Biochemist: The target is the putative glutamine amidotransferase MTH_191 from Methanothermobacter thermautotrophicus.

Target sequence: CGIAGVVYKDGKLHSVGADMTRMLHALQHRGPDSAGFAIYGGLGLEENDYLLNIEVKDKPGLLDMVKETVELVSPIGSDEVIPSVENHIIYRCRITLESFSQLKPLIMDIDSIDDVIVLNGSHSFEMIKDVGSVLEIADRYDTWSKKGTHAIGHTRFSTESIVDRYHAHPFQSYIIPDITVVHNGQITNYWKIREPLERKGHIFETNNDTECIVHYVADKLASGYSLEEALEQSVKDMDGPFSYIVGTPQGVGIAKDQLGLRPGVMAENDEVFAVASEEVSLREVMDTSEVEQISPGEVRVYEI

Starting nanobody: EVQLVESGGGLVQPGGSLRLSCAASGFTFSDYVMSWYRQAPGKGRELVAGISTGGNTNYADSVKGRFTISRDNAKNTLYLQMNSLRPEDTAVYYCVAKIWVQKGYSQYWGQGTLVTVSS

Folding the sequences together gives this model.
């Protein structure tokens, strides 16, 4: 597994989709794969608009049922259909909600339709996650053309677990807007982290430890922590070898476990901050002689 | 205009109690996560306690069991009950309002109120 992040410091639109595609491709080695992107800052949605990202089995009438369910809540603005593998399509549509609090209930209603899975809903970032190689996914979704201010991404080498779109990173929490996580490693006490979060009303869709991370961070932010404080506390509370990157509308955060057992490097110049599991990935976006190893227990936050 | 006005600070002996208040105006109080931060002389700001929009609380380890954060949404007021005060609690205490919106994070800080714990 590999993770990567890139942030442009000037807060303007750059080719972060192309950047992340090259970074993830450099991390991808062999075997059946999945990859995922969260690309921030380029959607340009009006206030109260959201982009829904929905996996639909490619069979007659099902997409119409999805559209009907959405239209009970909001007229559909622009939309598109992206053919995908394994007899599925990816349906994307712009909607308008009265408040953020309507988003998760709508997602749950759509998810109740057999053979339909909502991958995410968001305002400030585009989520792309699918099965296949990084380059296959990049061509399918045209990640090469996607612009933004920052992005995070993940690639996985599937040797032991189920490979599907829903379990690919990034993971997202809906307790606060537009928080995503990509992760390399394992949270060995994740059940102890998860149980209190469920009692507070966090809804877990998977048994994946990365989903636990995104809910934990979102919970801390909702409780008054800064992003840096939330990440610092996570390093104290979570057991196991891990490195993760959090995406927010304002930037990224990075955390590494106290033992520092997972690889990770970062670098920065006047224009760009970048982080990756391996130096070869980082060098796709930055030509520098000064690459730092992420230290055991290190937390870093870069906000635009 | 957002305003956060702290009150209730002062001089108190070790073992004593104080109740801080923060009067809020200029925003929908119930939508904001509220917290208390403090800054001791020569040190950085640290989170003391937070309370979510749903009323869930959290505390720094150094104050657990001694301090209680609460909010009254009808009065737009945040409170910090401080019991069993120690000299190391001496600091300027700040009321902070935070909200995560679609475009990200916003926060507002009050001017602070001084708490001095000494004999």
């Amino acid at each position: 597994c590999g993770i990567a992040g890139v942030v442009y410091k000037d807060g303007k639109l750059h080719s972060v989709g192309a950047d992340m595609t090259r970074m993830l491709h450099a991390l991808q080695h062999r075997g059946p794969d999945s990859a995922g992107f969260a690309i921030y800052g380029g959607l340009g949605l009006e206030e109260n608009d959201y982009l829904l990202n929905i996996e639909v089995k490619d069979k007659p009438g099902l997409l119409d049922m999805v559209k009907e369910t959405v239209e009970l809540v909001s007229p559909i603005g622009s939309d598109e259909v992206i053919p995908s593998v394994e007899n599925h399509i990816i349906y994307r549509c712009r909607i308008t909600l009265e408040s953020f609090s309507q988003l998760k209930p709508l997602i749950m209603d759509i998810d109740s339709i057999d053979d339909v899975i909502v991958l995410n809903g968001s305002h400030s970032f585009e989520m792309i996650k699918d099965v296949g190689s990084v380059l296959e996914i990049a061509d399918r979704y045209d990640t090469w053309s996607k612009k933004g201010t920052h992005a995070i991404g993940h690639t996985r080498f599937s040797t032991e677990s189920i490979v599907d779109r829903y379990h690919a990173h990034p993971f997202q929490s809906y307790i606060i807007p537009d928080i995503t996580v990509v992760h390399n490693g394992q949270i060995t006490n994740y059940w102890k982290i998860r149980e209190p979060l469920e009692r507070k009303g966090h809804i877990f869709e998977t048994n994946n430890d990365t989903e636990c991370i995104v809910h934990y961070v979102a919970d801390k932010l909702a409780s008054g922590y800064s992003l840096e404080e939330a990440l610092e506390q996570s390093v104290k509370d979570m057991d196991g070898p891990f490195s993760y990157i959090v995406g927010t509308p304002q930037g990224v955060g990075i955390a590494k476990d106290q033992l520092g057992l997972r690889p990770g490097v970062m670098a920065e110049n006047d224009e760009v901050f970048a982080v990756a599991s391996e130096e070869v990935s980082l060098r796709e976006v930055m030509d520098t002689s000064e690459v730092e190893q992420i230290s055991p227990g290190e937390v870093r936050v870069y906000e635009i | 205009e957002v305003q956060l006005v702290e009150s209730g600070g002062g001089l108190v002996q070790p073992g004593g109690s104080l109740r801080l208040s923060c009067a809020a105006s200029g925003f929908t109080f119930s939508d904001y996560v509220m917290s208390w931060y403090r800054q001791a002389p020569g040190k950085g700001r640290e989170l003391v306690a937070g309370i979510s929009t749903g009323g869930n609380t959290n505390y720094a380890d150094s104050v657990k069991g001694r301090f209680t954060i609460s909010r009254d949404n009808a009065k737009n007021t945040l409170y910090l009950q401080m019991n069993s005060l120690r000299p190391e609690d001496t600091a300027v205490y700040y009321c902070v309002a935070k909200i995560w919106v679609q475009k990200g994070y916003s926060q507002y800080w009050g001017q602070g109120t001084l708490v001095t714990v000494s004999s």

Structural biologist: Every structure and every effect on binding here is a computed prediction, not a measurement.

Biochemist: Numbering sequentially along each chain, the first step changes the binder's lysine 98 to arginine, in CDR3. What happens?

Structural biologist: The lysine rests against the target's Gly224 and hydrogen-bonds to its backbone. With arginine, predicted affinity is much higher, and this becomes the template for further mutations. Arg98 keeps the bond and lies against target Ser226, while the binder's Tyr105 gains a hydrogen bond to target Glu303. The longer side chain and its flat guanidinium group probably fit this target loop better.

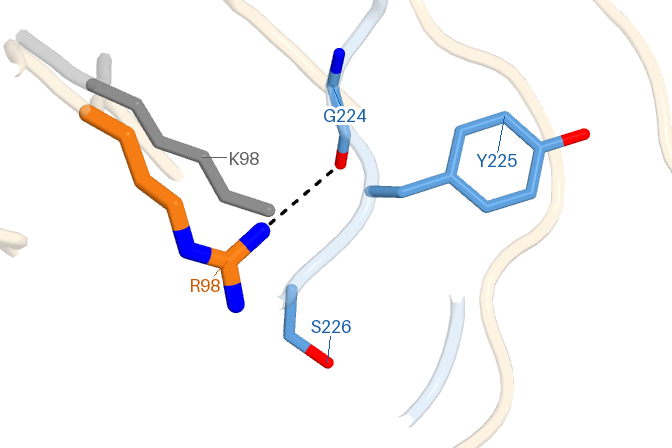
Lysine 98 to arginine, with the old side chain gray, the new one orange and target Gly224, Tyr225 and Ser226 blue. In every panel, a dashed line is a polar contact in that particular model; only those that persist from model to model count as bonds in the text.

Biochemist: What about glycine 104 to alanine, also in CDR3?

Structural biologist: The glycine only grazes target Pro249 and Gln250. Even so, the modelled interface deteriorates sharply, and the template keeps glycine. The variant cannot be placed reliably on the target. Perhaps the loop needs a backbone conformation that glycine adopts easily and alanine resists.

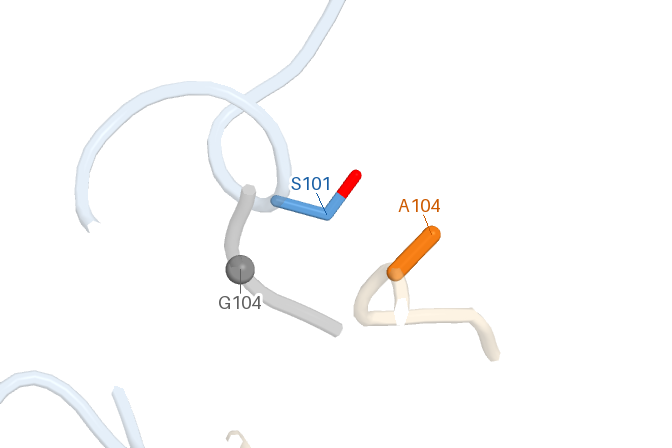
Glycine 104 to alanine, with the old binder overlaid on the new pose and target Ser101 drawn.

Biochemist: And asparagine 58 to histidine, in CDR2?

Structural biologist: The asparagine hydrogen-bonds to the backbone of target Ser223 and touches Tyr225. The variant is expected to be a weaker binder and is set aside. Histidine keeps that bond and contacts target Ser223, Gly224 and Tyr225, but the binder's Val33 shifts from target Ala222 and Ser223 to Gly224. The ring may nudge the binder into a less favorable seating, despite some new contacts elsewhere.

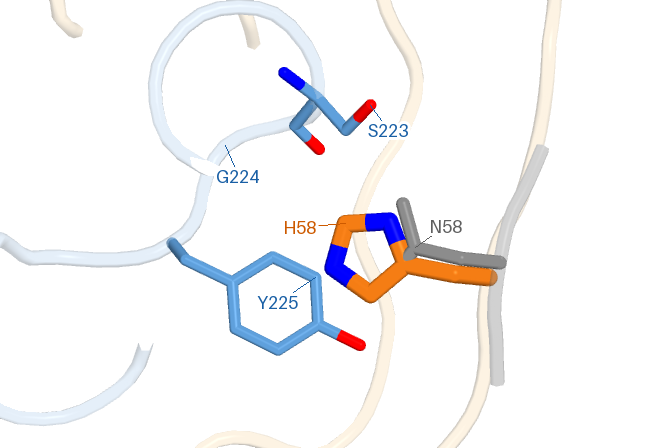
Asparagine 58 to histidine, with target Ser223, Gly224 and Tyr225.

Biochemist: How does valine 33 to leucine fare, in CDR1?

Structural biologist: The valine sits against Ala222 and Ser223, at the end of a target helix. Predicted affinity is far lower with leucine, so valine stays. No trustworthy pose emerges, but a longer side chain plausibly lacks room against the helix.

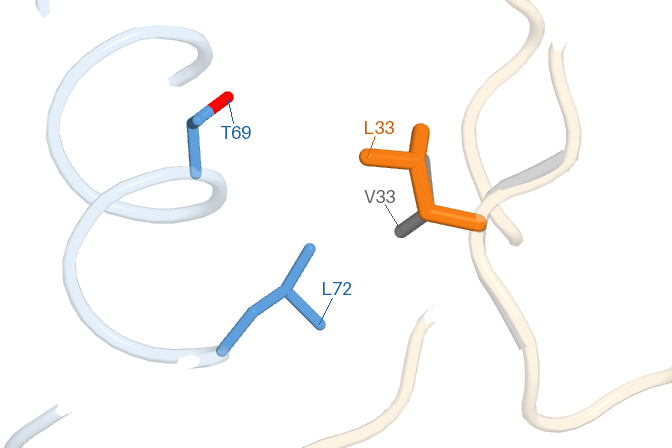
Valine 33 to leucine, with the old binder overlaid on the new pose and target Thr69 and Leu72 drawn.

Biochemist: Back in CDR3, what does lysine 103 to histidine do?

Structural biologist: The lysine scarcely reaches target Pro249 and Gln250. Predicted affinity is about the same, and the template stands. Histidine meets target His123, and the binder's Gln102 gains a hydrogen bond to the backbone of target Glu47, but binder Asn58 loses its bond to target Ser223. The gains and the loss may cancel.

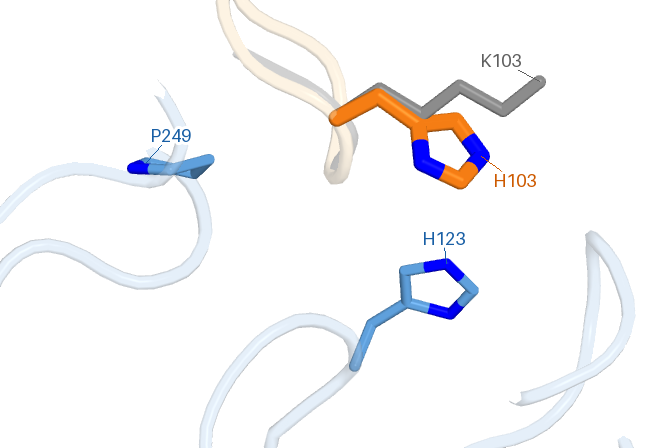
Lysine 103 to histidine, with target His123 and Pro249.

Biochemist: And lysine 103 to tyrosine?

Structural biologist: This replaces the same loosely engaged lysine. The modelled interface improves, and tyrosine enters the template. It lies against target Glu47 and hydrogen-bonds to it, while binder Gln102 again bonds to that residue's backbone. A long aromatic side chain tipped with a hydroxyl seems able to reach this acidic loop residue without costing contacts elsewhere.

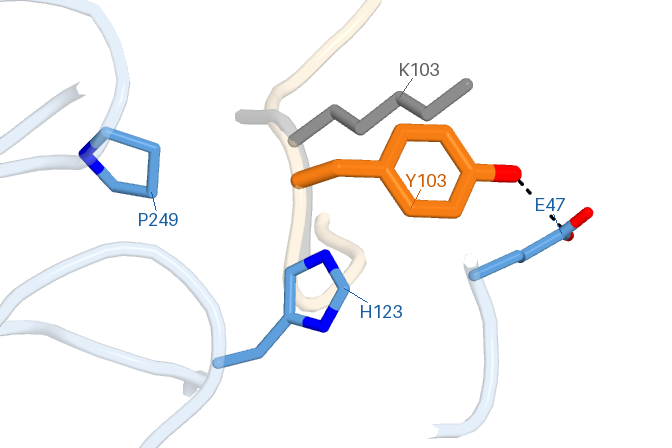
Lysine 103 to tyrosine, with target Glu47, His123 and Pro249.

Biochemist: What comes of glycine 104 to tyrosine?

Structural biologist: The glycine still just brushes target Pro249 and Gln250. This variant is expected to be a much weaker binder and is dropped. Its placement is too uncertain to interpret. Since small alanine also fares badly, lost backbone freedom may matter more than bulk.

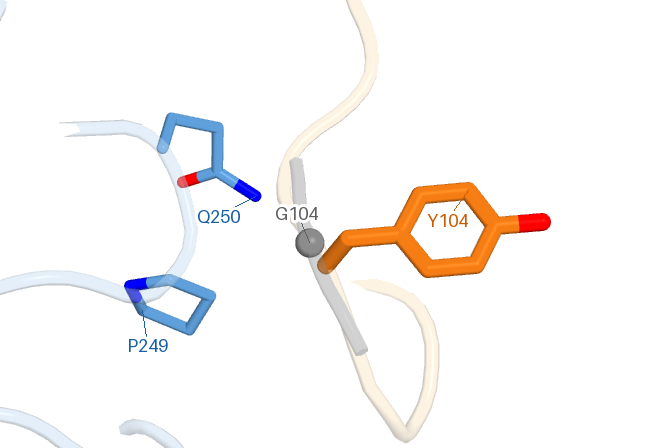
Glycine 104 to tyrosine, with target Pro249 and Gln250.

Biochemist: The next step is serine 52 to threonine, in CDR2. What is the result?

Structural biologist: The serine makes only marginal contact with target Ala222. Predicted affinity falls steeply, so serine is retained. There is no dependable pose to explain why, though threonine's extra methyl group might crowd the target helix or neighboring binder residues.

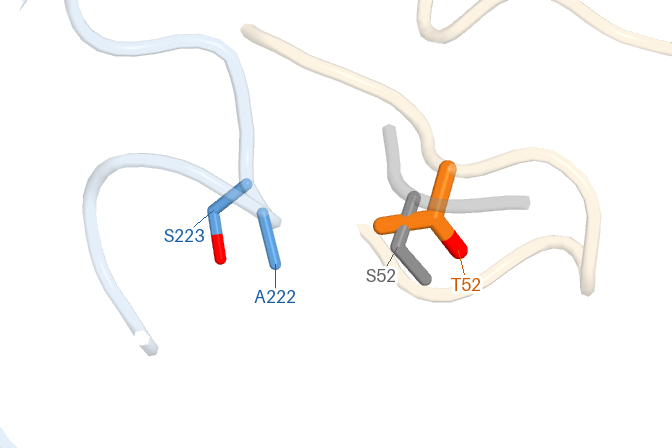
Serine 52 to threonine, with target Ala222 and Ser223.

Biochemist: What about valine 101 to asparagine, in CDR3?

Structural biologist: The valine lightly touches target Pro177. The modelled interface is essentially no better or worse, and the template is unchanged. Asparagine only skims target Pro177 and Pro249. Among other shifts, binder Tyr103 trades its hydrogen bond to target Glu47 for one to the backbone of Asn48 and meets His123. Position 101 is probably exposed enough to accept a polar group.

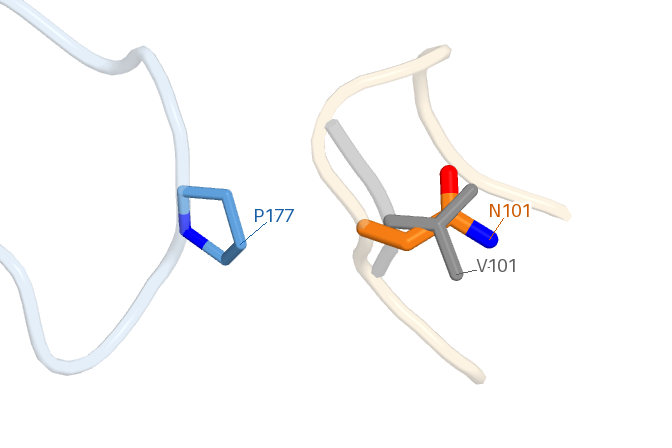
Valine 101 to asparagine, with target Pro177.

Biochemist: And asparagine 58 to leucine?

Structural biologist: In this template the asparagine touches target Ser223 and hydrogen-bonds to its backbone. With leucine the modelled interface deteriorates severely, so asparagine remains. No convincing arrangement of the complex appears. Leucine is similar in size but its side chain cannot hydrogen-bond, which probably suits this exposed stretch of target backbone poorly.

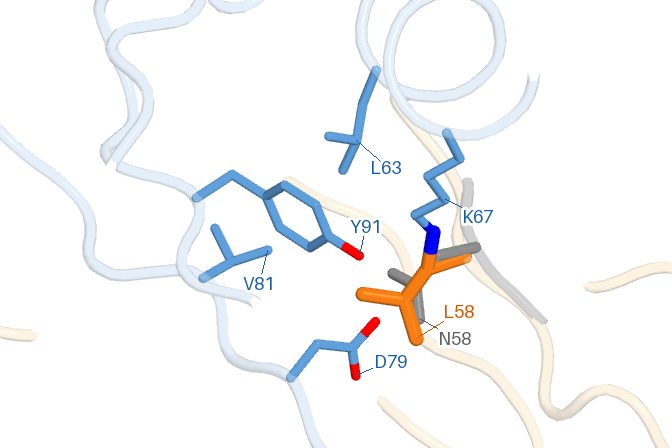
Asparagine 58 to leucine, with the old binder overlaid on the new pose and target Leu63, Lys67, Asp79, Val81 and Tyr91 drawn.

Biochemist: How does valine 101 to threonine compare?

Structural biologist: The valine again has just its glancing contact with target Pro177. Predicted affinity is higher, and the mutation is carried forward. Threonine itself hardly reaches target Pro177 and Pro249, while binder Tyr103 switches its hydrogen bond from target Glu47 to the Asn48 backbone and rests on His123. Binder Gln102 also loses its bond to target Glu47. Asparagine produces those shifts too, without benefit, so the contacts do not explain the gain.

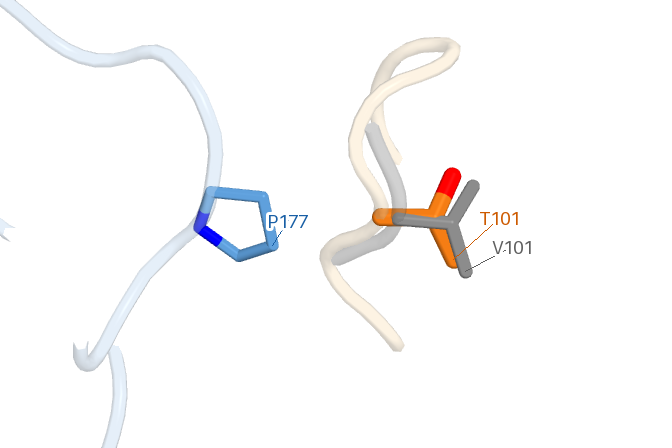
Valine 101 to threonine, with target Pro177.

Biochemist: What happens with glycine 104 to asparagine?

Structural biologist: The glycine lies at the fringe of target Pro249 and Gln250. Predicted affinity is lower, and glycine stays. Asparagine makes little contact with Gln250, and the binder's Asn58, Gln102 and Tyr105 lose hydrogen bonds to target Ser223, Ser124 and Gln250, respectively. Asparagine adopts glycine-like backbone conformations more readily than most residues, which could explain why it costs less than alanine or tyrosine.

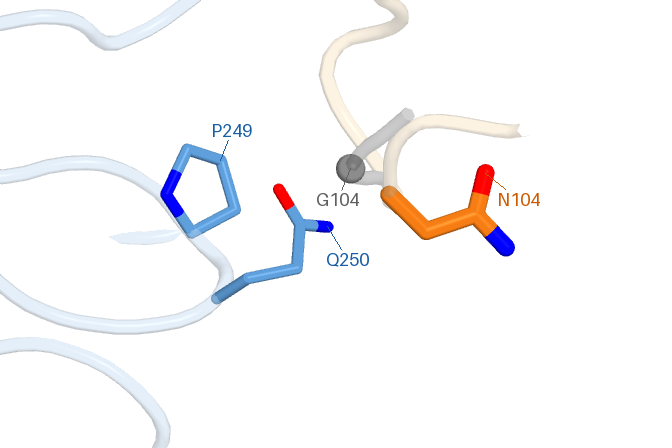
Glycine 104 to asparagine, with target Pro249 and Gln250.

Biochemist: And threonine 101 to methionine?

Structural biologist: The threonine only grazes target Pro177 and Pro249. Predicted affinity hardly moves, so the template keeps threonine. Methionine is just as peripheral. The binder's Tyr37, Trp100 and Gln102 gain hydrogen bonds to the target backbone, while its Tyr103 loses contact with target Asn48 and His123. These changes may offset each other.

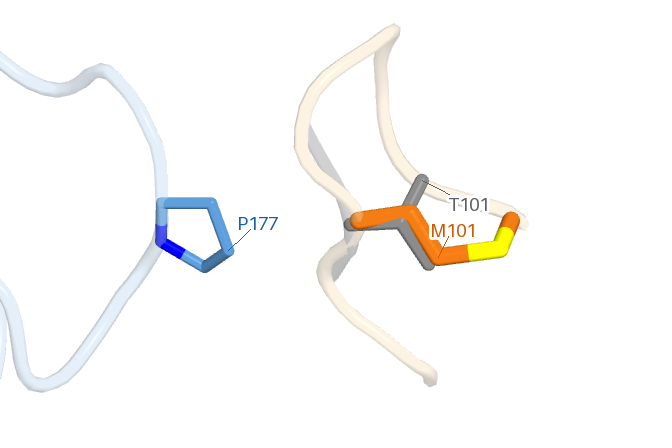
Threonine 101 to methionine, with target Pro177.

Biochemist: What does asparagine 58 to arginine do?

Structural biologist: The asparagine makes its hydrogen bond to the backbone of target Ser223. The variant is expected to be a far weaker binder and is not kept. Arginine bonds instead to the backbone of target Gly224, lies against Tyr225 and forms a salt bridge with Glu229. However, the binder's Val33, Tyr37 and Leu47 lose their packing against target Ala222, Glu229 and Tyr225, respectively. Accommodating the long side chain seems to cost more than the salt bridge returns.

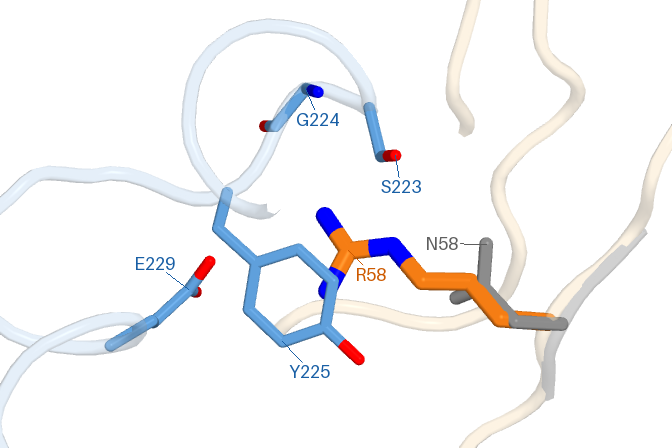
Asparagine 58 to arginine, with the old binder overlaid on the new pose and target Ser223, Gly224, Tyr225 and Glu229 drawn.

Biochemist: Which design comes out best overall?

Structural biologist: The one combining lysine 98 to arginine, lysine 103 to tyrosine and valine 101 to threonine. Its predicted affinity is far higher than the starting nanobody's, and its interface is modelled with confidence.

Its sequence: EVQLVESGGGLVQPGGSLRLSCAASGFTFSDYVMSWYRQAPGKGRELVAGISTGGNTNYADSVKGRFTISRDNAKNTLYLQMNSLRPEDTAVYYCVARIWTQYGYSQYWGQGTLVTVSS

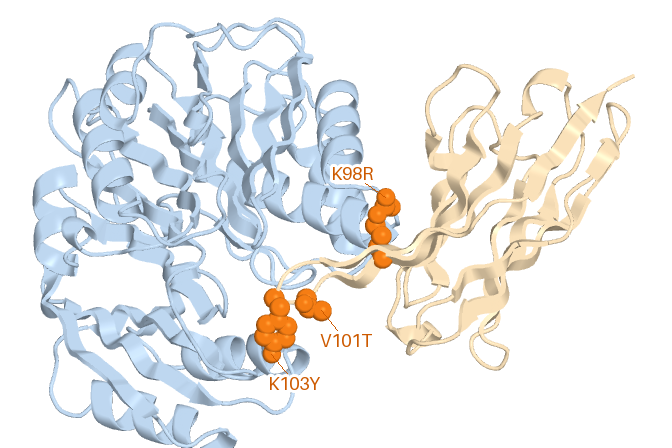
The whole final complex, with the target pale blue, the binder pale orange and the side chains that differ from the start as orange spheres.

Biochemist: So what does this target want from a binder?

Structural biologist: The predictions favor a close fit to the target stretch from Ala222 to Glu229. The binder's Asn58 and Arg98 supply hydrogen bonds to the target backbone at Ser223 and Gly224. Around them, the binder's compact Val33 covers target Ala222 and Ser223, and its framework Leu47 and Tyr37 meet target Tyr225 and Glu229, respectively.

In CDR3, aromatic and hydrogen-bonding side chains extend the interface. The binder's Trp100 lies on hydrophobic target Ile176 and Leu221, and its Gln102 bonds to target Tyr50 and Ser124. Its Tyr103 engages target Glu47, Asn48 and His123, and its Tyr105 holds target Gln250 and Glu303. Binder positions 37, 47, 100, 102 and 105 are never varied, so their roles rest on modelled contacts alone. Position 101 is tolerant, with threonine favored over valine and methionine about level with threonine.

The predictions disfavor enlarging the binder's Val33 or Ser52, replacing its Gly104, or exchanging its Asn58 for a bulkier or nonpolar residue, even one that adds a salt bridge. They favor keeping Ser52 and Gly104 small, however little these two touch the target.